Scientist: The target is an endonuclease/exonuclease/phosphatase domain-containing protein from Bdelloidea.

Target sequence: MASSMKWSVPETIDIAKHKSQQEFVVISWNVLHMIHEINYVYDSSPVINRYSINNDFSNEKIRLNDITKTLSELLIKHSTMECFICLQEVPGDLLPMLHEMFDSHANSILACKPVMHIQTYSRKPRIRVRQGSSVYNDSNESLVTIHYNPKIISIEKALGLENEKKSVLYNDQVLWTPCPTDAGKGALTVTTISGLSVVNAHVPYNNQAASLLLRNILWPENNNPFVFVGDINRGSKAFMNIVTKITVRKPSSNLLFPITTHKPTRVGLSPNGTLYKVWIDHYLVSASLKHLAISPAMVYDDIGDISDHYPILLQFKNT

Starting minibinder sequence: NAFEDAFRRLKRFFERNGFEVSDESLRRFVRRRRERDRDRDDDDDFSFSVTITPDPDGRREFTLR

Computed backbone of the complex, before any changes:
Amino acid sequence: MASSMKWSVPETIDIAKHKSQQEFVVISWNVLHMIHEINYVYDSSPVINRYSINNDFSNEKIRLNDITKTLSELLIKHSTMECFICLQEVPGDLLPMLHEMFDSHANSILACKPVMHIQTYSRKPRIRVRQGSSVYNDSNESLVTIHYNPKIISIEKALGLENEKKSVLYNDQVLWTPCPTDAGKGALTVTTISGLSVVNAHVPYNNQAASLLLRNILWPENNNPFVFVGDINRGSKAFMNIVTKITVRKPSSNLLFPITTHKPTRVGLSPNGTLYKVWIDHYLVSASLKHLAISPAMVYDDIGDISDHYPILLQFKNT
Amino acid sequence: NAFEDAFRRLKRFFERNGFEVSDESLRRFVRRRRERDRDRDDDDDFSFSVTITPDPDGRREFTLR
């Protein structure tokens, strides 16, 4: 069914009026855009081996189904609380699969459909041909923040934001902060009607590029609740060294606290064929949320080699 | 022909996600975005932001930025 286009400038809503914050969970997962794997020609990487990608690039669809199934299970598991799923390296073909999954769960297991905030970097297709006629040509790579709020209708009613169609508006404010020197890298910030900010970041490996990006992020100025998460491409100590330099001029209420995951977040392959594990996906939370966070953040590595990263999860108690 | 390539990629994005959008509207968006970004080194690349919101009758709406 075709939908009408609506192109509008987002309106600002005074989100500070709704001060209470329900229990919520923030999940982050770099789902691996296959263009990066086949560009580096790792014939024996765990993901390529699991899906036989080098035999037939159309096998990527099987991997995308597994990603969708994993996200479905995570949404269902947290269906009674507010949930943010922050994805990096999202291929274009995943998006319609996510819509179908939301539709299948709406108004049953899920109280309503999630909203999906998408920042897409689109480049000329790079075509890879291997083993006969198999072709890979997905040109789109996105950061995606899925926002599910089972209480959104009640909140909208309490704030007088009902409309004639009884639409589920969410009224999230969205801000994209690009890295000036690394196209496609950046941070997607979602600020909810309740005043919570969740940043979904894909930070460049190059330190100067990372510093330029992180300098431009709208860091909190007071006790506003704030969660930063994503693929940081470095260890927590190196990350905090950069952040501390950028935020040194901020009031003490802007103190930002890293929350450690309980296991490494990524599996890499060295040039000599040795697998190694690293911590490069991290949480950074505001002082106002520190004591509500259920530490440590968890790593969902039992899904195996769907991506070279694992989903990470941090749950927050209500206020 | 970078303009036409960007337009076709944007149109394909919406078609893939099940939306019908007028070519005029998409071309206007691409033109406006390219004017905003004209000094960037990667003129062949194109970026855009979409929010897809639910509707209680089962349809979807979007906001393109």
């Amino acid at each position: 069914m075709a939908s009408s286009m609506k192109w509008s400038v987002p309106e600002t809503i005074d989100i500070a009026k709704h001060k209470s914050q329900q229990e919520f969970v923030v999940i982050s997962w770099n789902v691996l855009h296959m263009i990066h794997e086949i560009n580096y020609v790792y014939d024996s990487s765990p993901v390529i081996n699991r899906y036989s990608i080098n035999n037939d690039f159309s096998n990527e669809k099987i991997r995308l189904n597994d990603i969708t199934k994993t996200l479905s299970e995570l949404l269902i598991k947290h269906s009674t609380m507010e949930c943010f799923i922050c994805l990096q390296e999202v291929p274009g073909d995943l998006l319609p699969m996510l819509h179908e999954m939301f539709d299948s769960h709406a108004n049953s297991i899920l109280a309503c459909k999630p909203v999906m905030h998408i920042q897409t970097y689109s480049r000329k297709p790079r075509i890879r041909v291997r083993q006969g006629s198999s072709v890979y040509n997905d040109s789109n790579e996105s950061l995606v923040t899925i926002h599910y709020n089972p209480k959104i209708i009640s909140i909208e009613k309490a704030l007088g934001l009902e409309n004639e169609k009884k639409s589920v508006l969410y009224n999230d404010q969205v801000l994209w902060t690009p890295c000036p020197t690394d196209a496609g890298k950046g941070a997607l910030t979602v600020t909810t009607i309740s005043g919570l900010s969740v940043v979904n970041a894909h930070v460049p490996y190059n330190n100067q590029a990372a510093s330029l990006l992180l300098r431009n992020i709208l860091w909190p100025e007071n006790n506003n609740p704030f969660v930063f998460v994503g693929d940081i491409n470095r260890g927590s100590k190196a990350f905090m060294n950069i952040v501390t330099k950028i935020t040194v001029r901020k009031p003490s209420s802007n103190l930002l606290f890293p929350i450690t995951t309980h296991k490494p977040t990524r599996v890499g392959l060295s040039p000599n064929g040795t697998l190694y594990k690293v911590w490069i996906d991290h949480y950074l939370v505001s002082a106002s949320l520190k004591h509500l966070a259920i530490s440590p953040a968890m790593v969902y590595d039992d899904i195996g080699d769907i991506s070279d990263h694992y989903p990470i999860l941090l749950q927050f108690k209500n206020t | 022909n970078a303009f036409e390539d960007a337009f076709r990629r944007l149109k394909r994005f919406f078609e893939r996600n099940g939306f019908e959008v007028s070519d005029e509207s998409l071309r206007r968006f691409v033109r406006r975005r390219r004017e905003r970004d004209r000094d960037r080194d990667d003129d062949d690349d194109f970026s855009f932001s979409v929010t897809i919101t639910p509707d209680p009758d089962g349809r979807r709406e979007f906001t393109l930025r």

All structures and binding outcomes discussed here are computed rather than measured.

Does the binder attach better after S47Y+P54L?

Colleague: No, it is predicted to attach far less well. In the starting binder's first strand, Ser47 grazes target Gln119, Thr120 and Tyr121, while Pro54 rests against target Lys113, Val115 and Val168. Proline's compact ring may suit that patch, but the mutant has no reliable pose to show which mutation hurts.

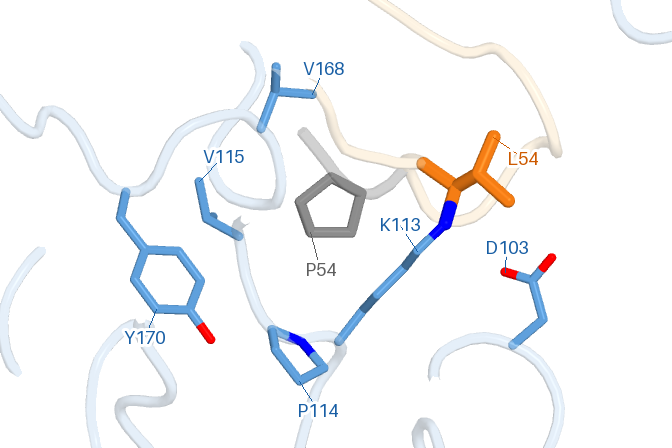
P54L near target Lys113, Val115 and Val168, with the old side chain gray, the new one orange and target residues blue. The close-ups each come from a single predicted structure, whose polar contacts are dashed; some don't hold up in repeat predictions, and the text doesn't count them.

Scientist: Is the binder improved by R16M+F19W?

Colleague: It appears not; predicted binding hardly changes. In the binder's first helix, Arg16 forms salt bridges with target Asp93 and Asp138. Methionine gives these up but lies against target Gly92 and Asp93, so the charge may be dispensable. Binder loop position 19 makes no lasting contact either way.

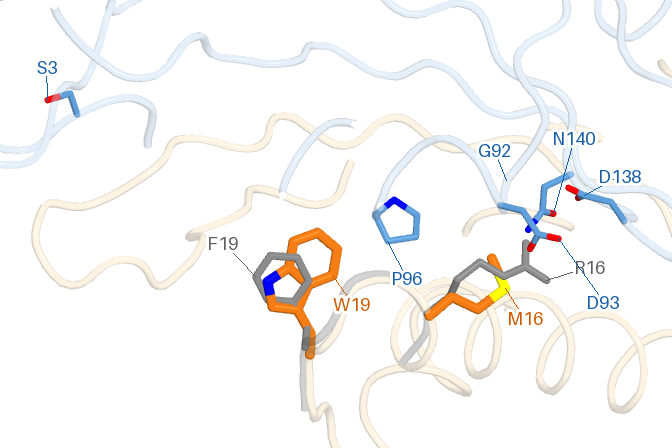
R16M+F19W with target Ser3, Gly92, Asp93 and Asp138.

Scientist: Does the F46M+F48T mutant bind more tightly than the running best?

Colleague: No; predicted binding is far weaker, with no dependable pose. Binder Phe46 and Phe48 pair through their backbones with target Ser122 and Thr120, and Phe48 also leans on Thr120. Since the replacements could make the same backbone bonds, the rings may matter for packing or supporting the strand.

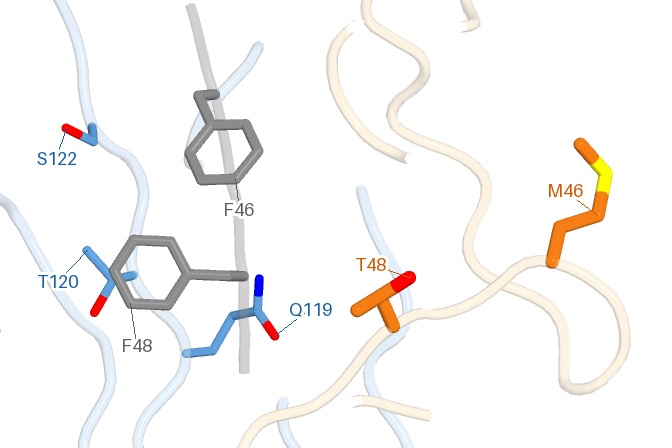
F46M+F48T laid onto the earlier design's pose, beside target Gln119, Thr120 and Ser122.

Scientist: After F29Y+F62M, does the binder attach better?

Colleague: No, it is expected to attach less well. Tyr29, in the binder's second helix, gains contact with target Trp7. In its second strand, however, Phe62 sat against target Met5, whereas methionine only brushes target Lys6. That loss may outweigh the gain.

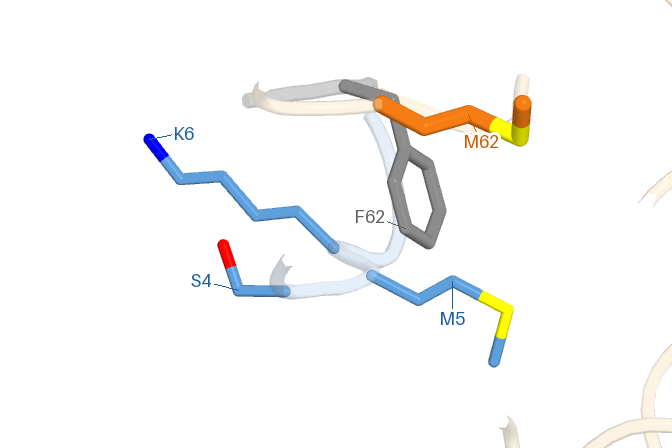
F62M beside target Ser4, Met5 and Lys6.

Scientist: Is R16A+F29L an improvement?

Colleague: It appears not; modelled binding worsens. Binder Ala16 touches target Pro96 but loses arginine's salt bridges and its contact with target Gly92. Alanine may be too short to compensate as methionine might. Binder Leu29, like the phenylalanine, has no stable target contact, though it could affect the fold.

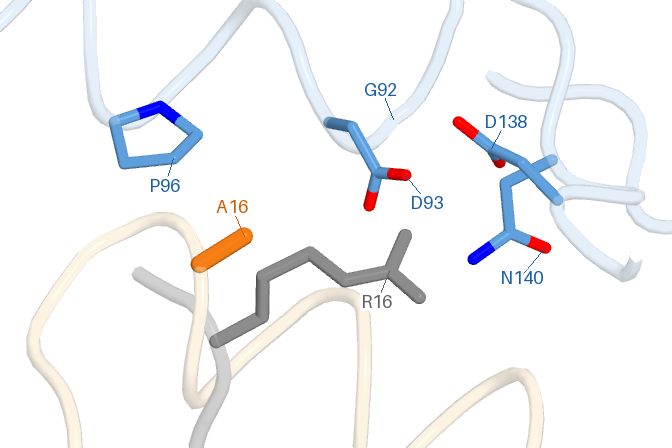
R16A with target Gly92, Asp93, Pro96 and Asp138.

Scientist: Does F48Q+V50T bind more tightly than the running best?

Colleague: No; computed binding is much weaker, and the mutant cannot be placed reliably. Binder Phe48 and Val50 pair with the backbone of target Thr120 and Ile118. Both replacements are more polar, suggesting that this face of the strand needs hydrophobic side chains.

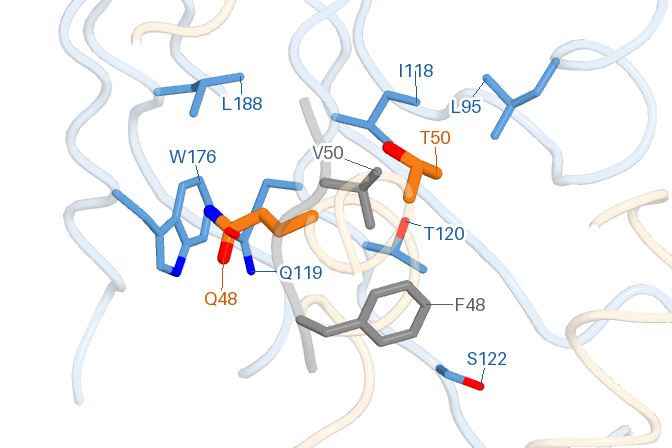
F48Q+V50T laid onto the earlier design's pose, near target Leu95, Ile118 and Thr120.

Scientist: Can you say whether F29Y+F46M makes the binder attach better?

Colleague: It is predicted to attach less well. Binder Met46 keeps the backbone bond to target Ser122, Tyr29 finds no lasting partner this time, and binder Arg65 gains contact with target Val174. These contacts don't explain the decline.

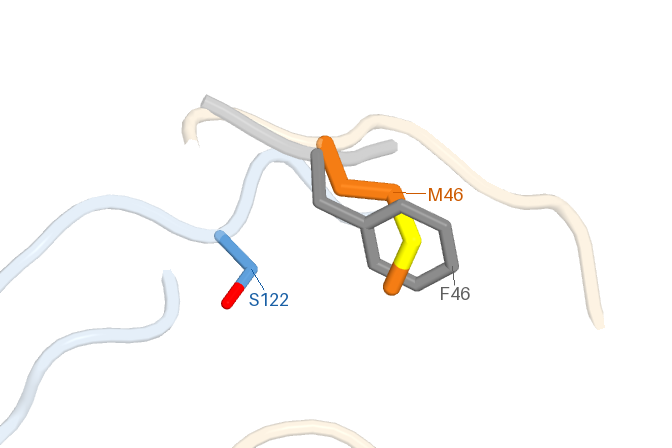
F46M beside target Ser122.

Scientist: Is the binder improved by R9K+F62L?

Colleague: It appears not; predicted binding worsens sharply, leaving no trustworthy pose. Arg9, in the binder's first helix, hydrogen-bonds to target Ser122 and lies along target Arg123. Lysine keeps the charge with fewer bonding options, while binder Leu62 lacks the ring that met target Met5. Either could be responsible.

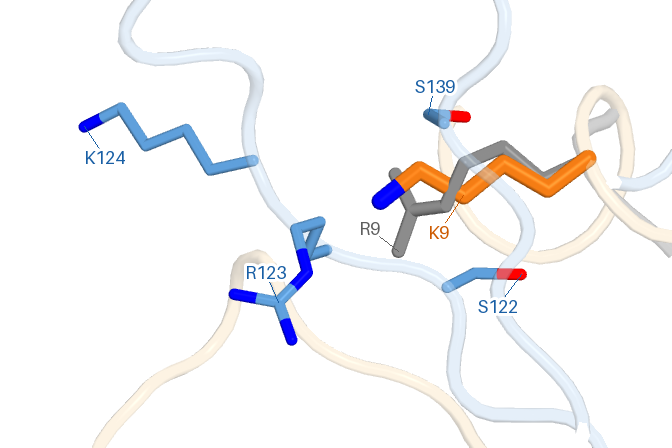
R9K with target Ser122, Arg123 and Lys124.

Scientist: Does the V21L+D45Q+F62R mutant bind more tightly?

Colleague: No; modelled binding is far weaker, and its placement is uncertain. Binder loop residue Val21 has no stable target contact, while first-strand Asp45 hydrogen-bonds to target Tyr121. Replacing binder Phe62 with a charged residue near the target's hydrophobic Met5 may be costly, but that effect isn't isolated. The starting design remains the running best.

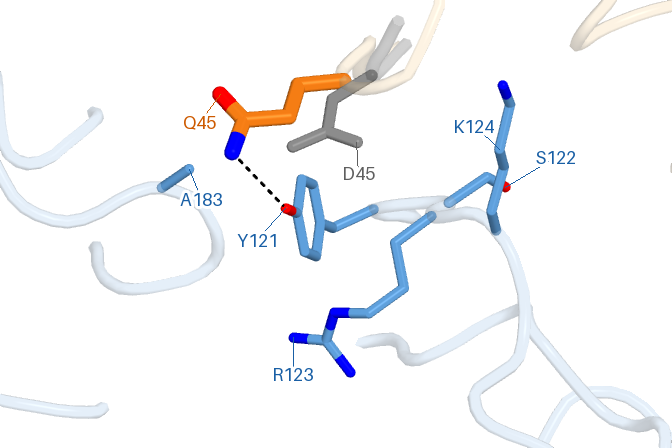
D45Q near target Tyr121 and Arg123.

Scientist: After D45V+S47Q+S49T, does the binder attach better?

Colleague: Yes, it is predicted to attach better, and becomes the running best. Along the binder's first strand, Val45 loses the hydrogen bond to target Tyr121 but still nestles against it. Gln47 reaches that ring too and hydrogen-bonds to target Gln119, both of which serine only skimmed. Binder Thr49 also bonds to Gln119, replacing serine's bond to the target's Ile118 backbone. Elsewhere, binder Glu61 gains a salt bridge to target Lys6. Valine and threonine favor strands, which may also help.

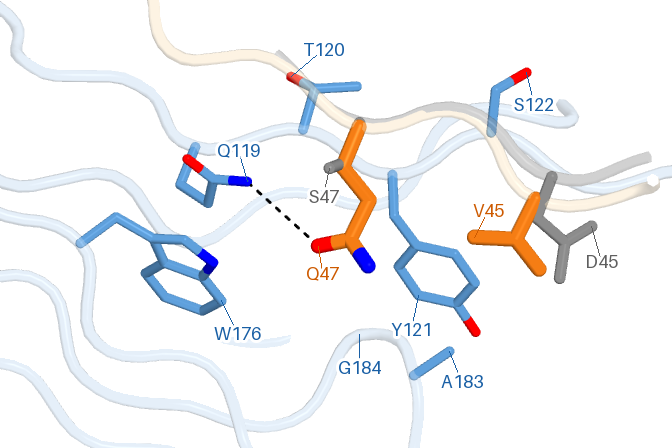
D45V+S47Q with target Gln119, Thr120 and Tyr121.

Scientist: Is that design improved by S25D+R65Y?

Colleague: It appears so; predicted binding improves, and both mutations carry forward. Asp25, in the binder's second helix, settles against target Met5, and the terminal Tyr65 against hydrophobic target Val174. The old residues only grazed these partners, so closer packing at either site may explain the gain, despite losing contacts with target Ile118 and Lys166 elsewhere.

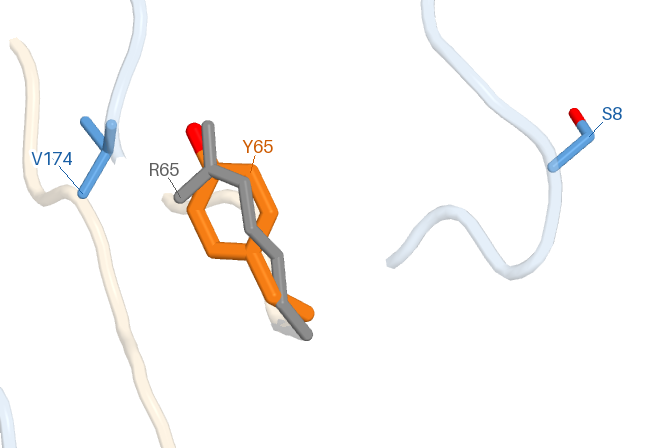
R65Y beside target Ser8 and Val174.

Scientist: Does R9W+R32L bind more tightly than the running best?

Colleague: No, computed binding is essentially unchanged, so neither is kept. Binder Trp9 spreads over target Thr120 to Ser122, Ser139 and Asn140, trading arginine's hydrogen bond to Ser122 for one to the Ser139 backbone. Leu32, in the binder's second helix, loses a faint touch on target Trp7. Other losses, including binder Asp5's salt bridge to target Lys124, may offset the added packing.

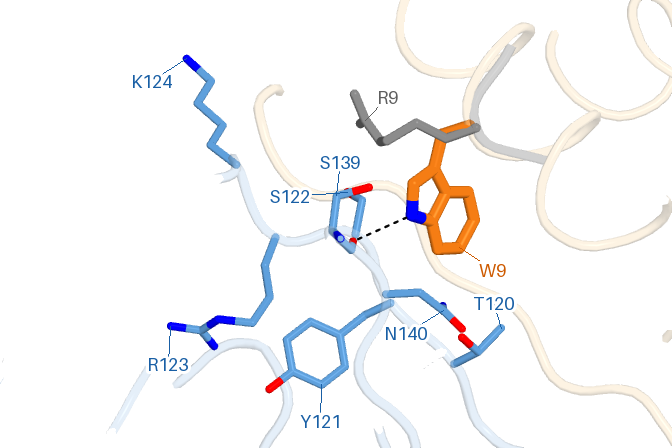
R9W with target Thr120, Tyr121, Ser122, Ser139 and Asn140.

Scientist: Does the binder attach better with D43P+E61R?

Colleague: Yes, it is expected to, and this becomes the running best. The contacts don't show why. Binder loop position 43 has no lasting target contact before or after, and second-strand Arg61 merely brushes target Leu169, where glutamate brushed target Ser4 and Ser167. Binder Asp25 even loses target Met5, and binder Gln47 its bond to target Gln119. A stiffer loop or the more positive charge might contribute.

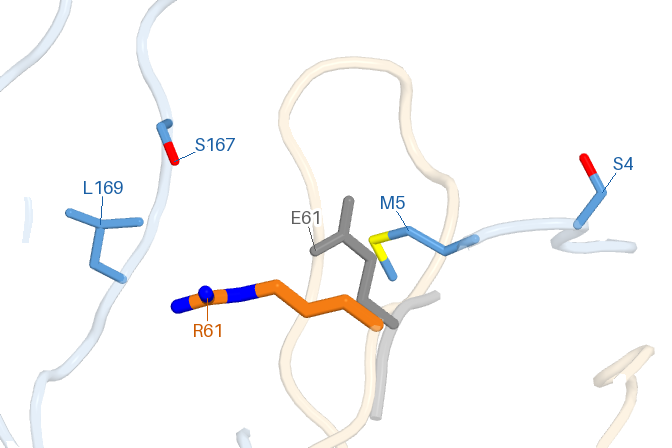
E61R near target Ser4, Ser167 and Leu169.

Scientist: Is R16Y+F19K an improvement?

Colleague: It appears not; predicted binding worsens greatly. Binder Tyr16 exchanges the salt bridge to target Asp93 for broad contact with target Gly92, Asp93, Leu95, Pro96 and Asn140, while Lys19 stays at the interface's fringe. Binder Arg9 loses its bond to target Ser122, and binder Val45 its packing against target Tyr121. Since methionine is tolerated at position 16, the bulky ring or the new lysine seems a likelier cause than the missing salt bridge.

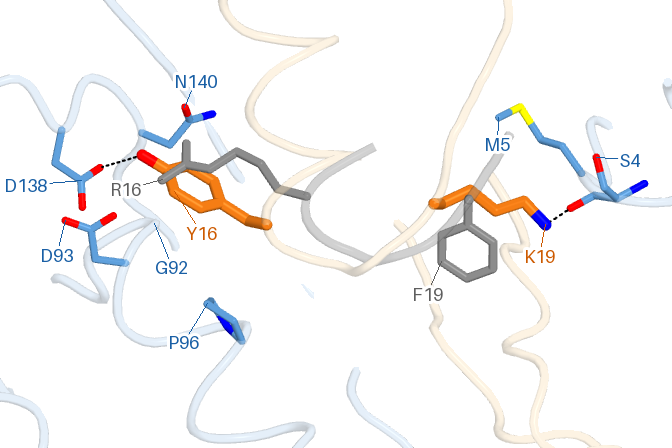
R16Y+F19K with target Ser4, Met5, Gly92, Asp93 and Pro96.

Scientist: Does the R61F+L64Y mutant bind more tightly than the running best?

Colleague: No; modelled binding is far weaker. In the binder's second strand, Phe61 gains contact with target Lys166, but Tyr64 loses leucine's hold on target Trp7. The larger, more polar tyrosine may fit poorly there, though removing binder Arg61 could also matter.

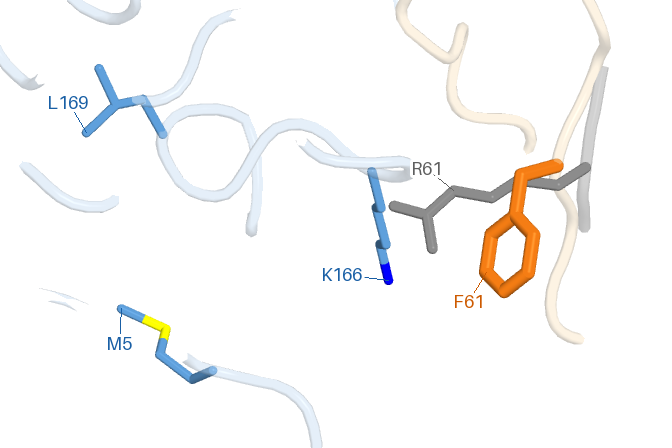
R61F beside target Met5, Lys166 and Leu169.

Scientist: After R28L+R60S, does the binder attach better?

Colleague: No, it is predicted to attach much less well. Arg60, in the binder's second strand, lies against target His99, hydrogen-bonds to it and forms a salt bridge with target Asp103. Serine gives all that up for a hydrogen bond to target Lys113, whose positive charge sat close to arginine's. Binder helix position 28 makes no stable target contact either way, so losing Arg60 is the likelier cause.

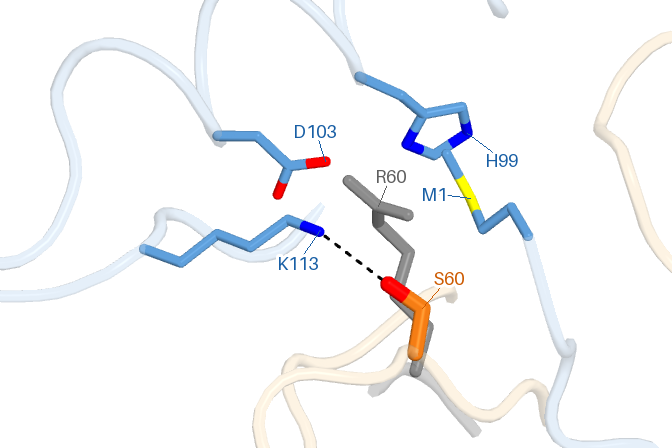
R60S with target His99, Asp103 and Lys113.

Scientist: Is the binder improved by G18R+F62P?

Colleague: It appears not; computed binding falls steeply. Binder loop residue Gly18 only skimmed target Ser3, and arginine adds a salt bridge to target Glu100. But binder Pro62 loses phenylalanine's contact with target Trp7. Proline lacks a backbone hydrogen-bond donor and may disrupt the strand, while replacing glycine could strain the loop.

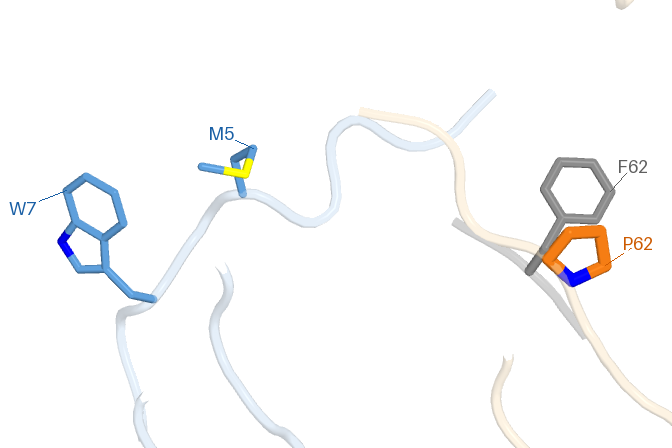
F62P beside target Met5 and Trp7.

Scientist: Which design is best overall?

Colleague: The one carrying S25D+D43P+D45V+S47Q+S49T+E61R+R65Y. It is predicted to bind far better than the start, with a confidently modelled interface.

Final sequence: NAFEDAFRRLKRFFERNGFEVSDEDLRRFVRRRRERDRDRDDPDVFQFTVTITPDPDGRRRFTLY

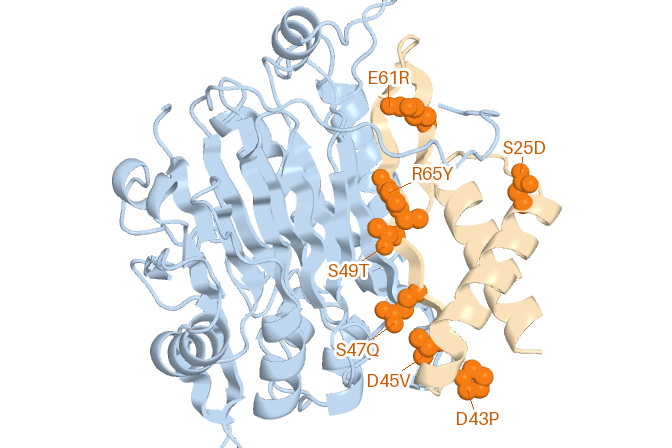
The final complex, with the target pale blue, the binder pale orange and side chains that differ from the start as orange spheres.

Scientist: What does this target want from a binder?

Colleague: The predictions favor a binder strand, roughly residues 44 to 52, paired with the target's backbone from Lys124 to Met116. They favor hydrophobic Phe46, Phe48 and Val50 on one face, and on the other Val45 and Gln47 against target Tyr121, with Thr49 bonding to target Gln119.

Around that strand, they favor binder Arg60 reaching target His99 and Asp103, binder Pro54 against target Val115, binder Phe62 and Leu64 against target Trp7, and binder Tyr65 against target Val174. Binder position 16 seems to suit a long, flexible side chain, and position 9 accepts arginine or tryptophan. Binder Asp25, Pro43 and Arg61 accompany gains despite little final contact.

Because mutations always come in groups here, each preference is an inference. The predictions argue against polar residues at binder positions 48 and 50, a short residue at 60, alanine or tyrosine at 16, and replacing Phe29 or Phe62. Adding contacts is no guarantee of better predicted binding when existing ones are lost.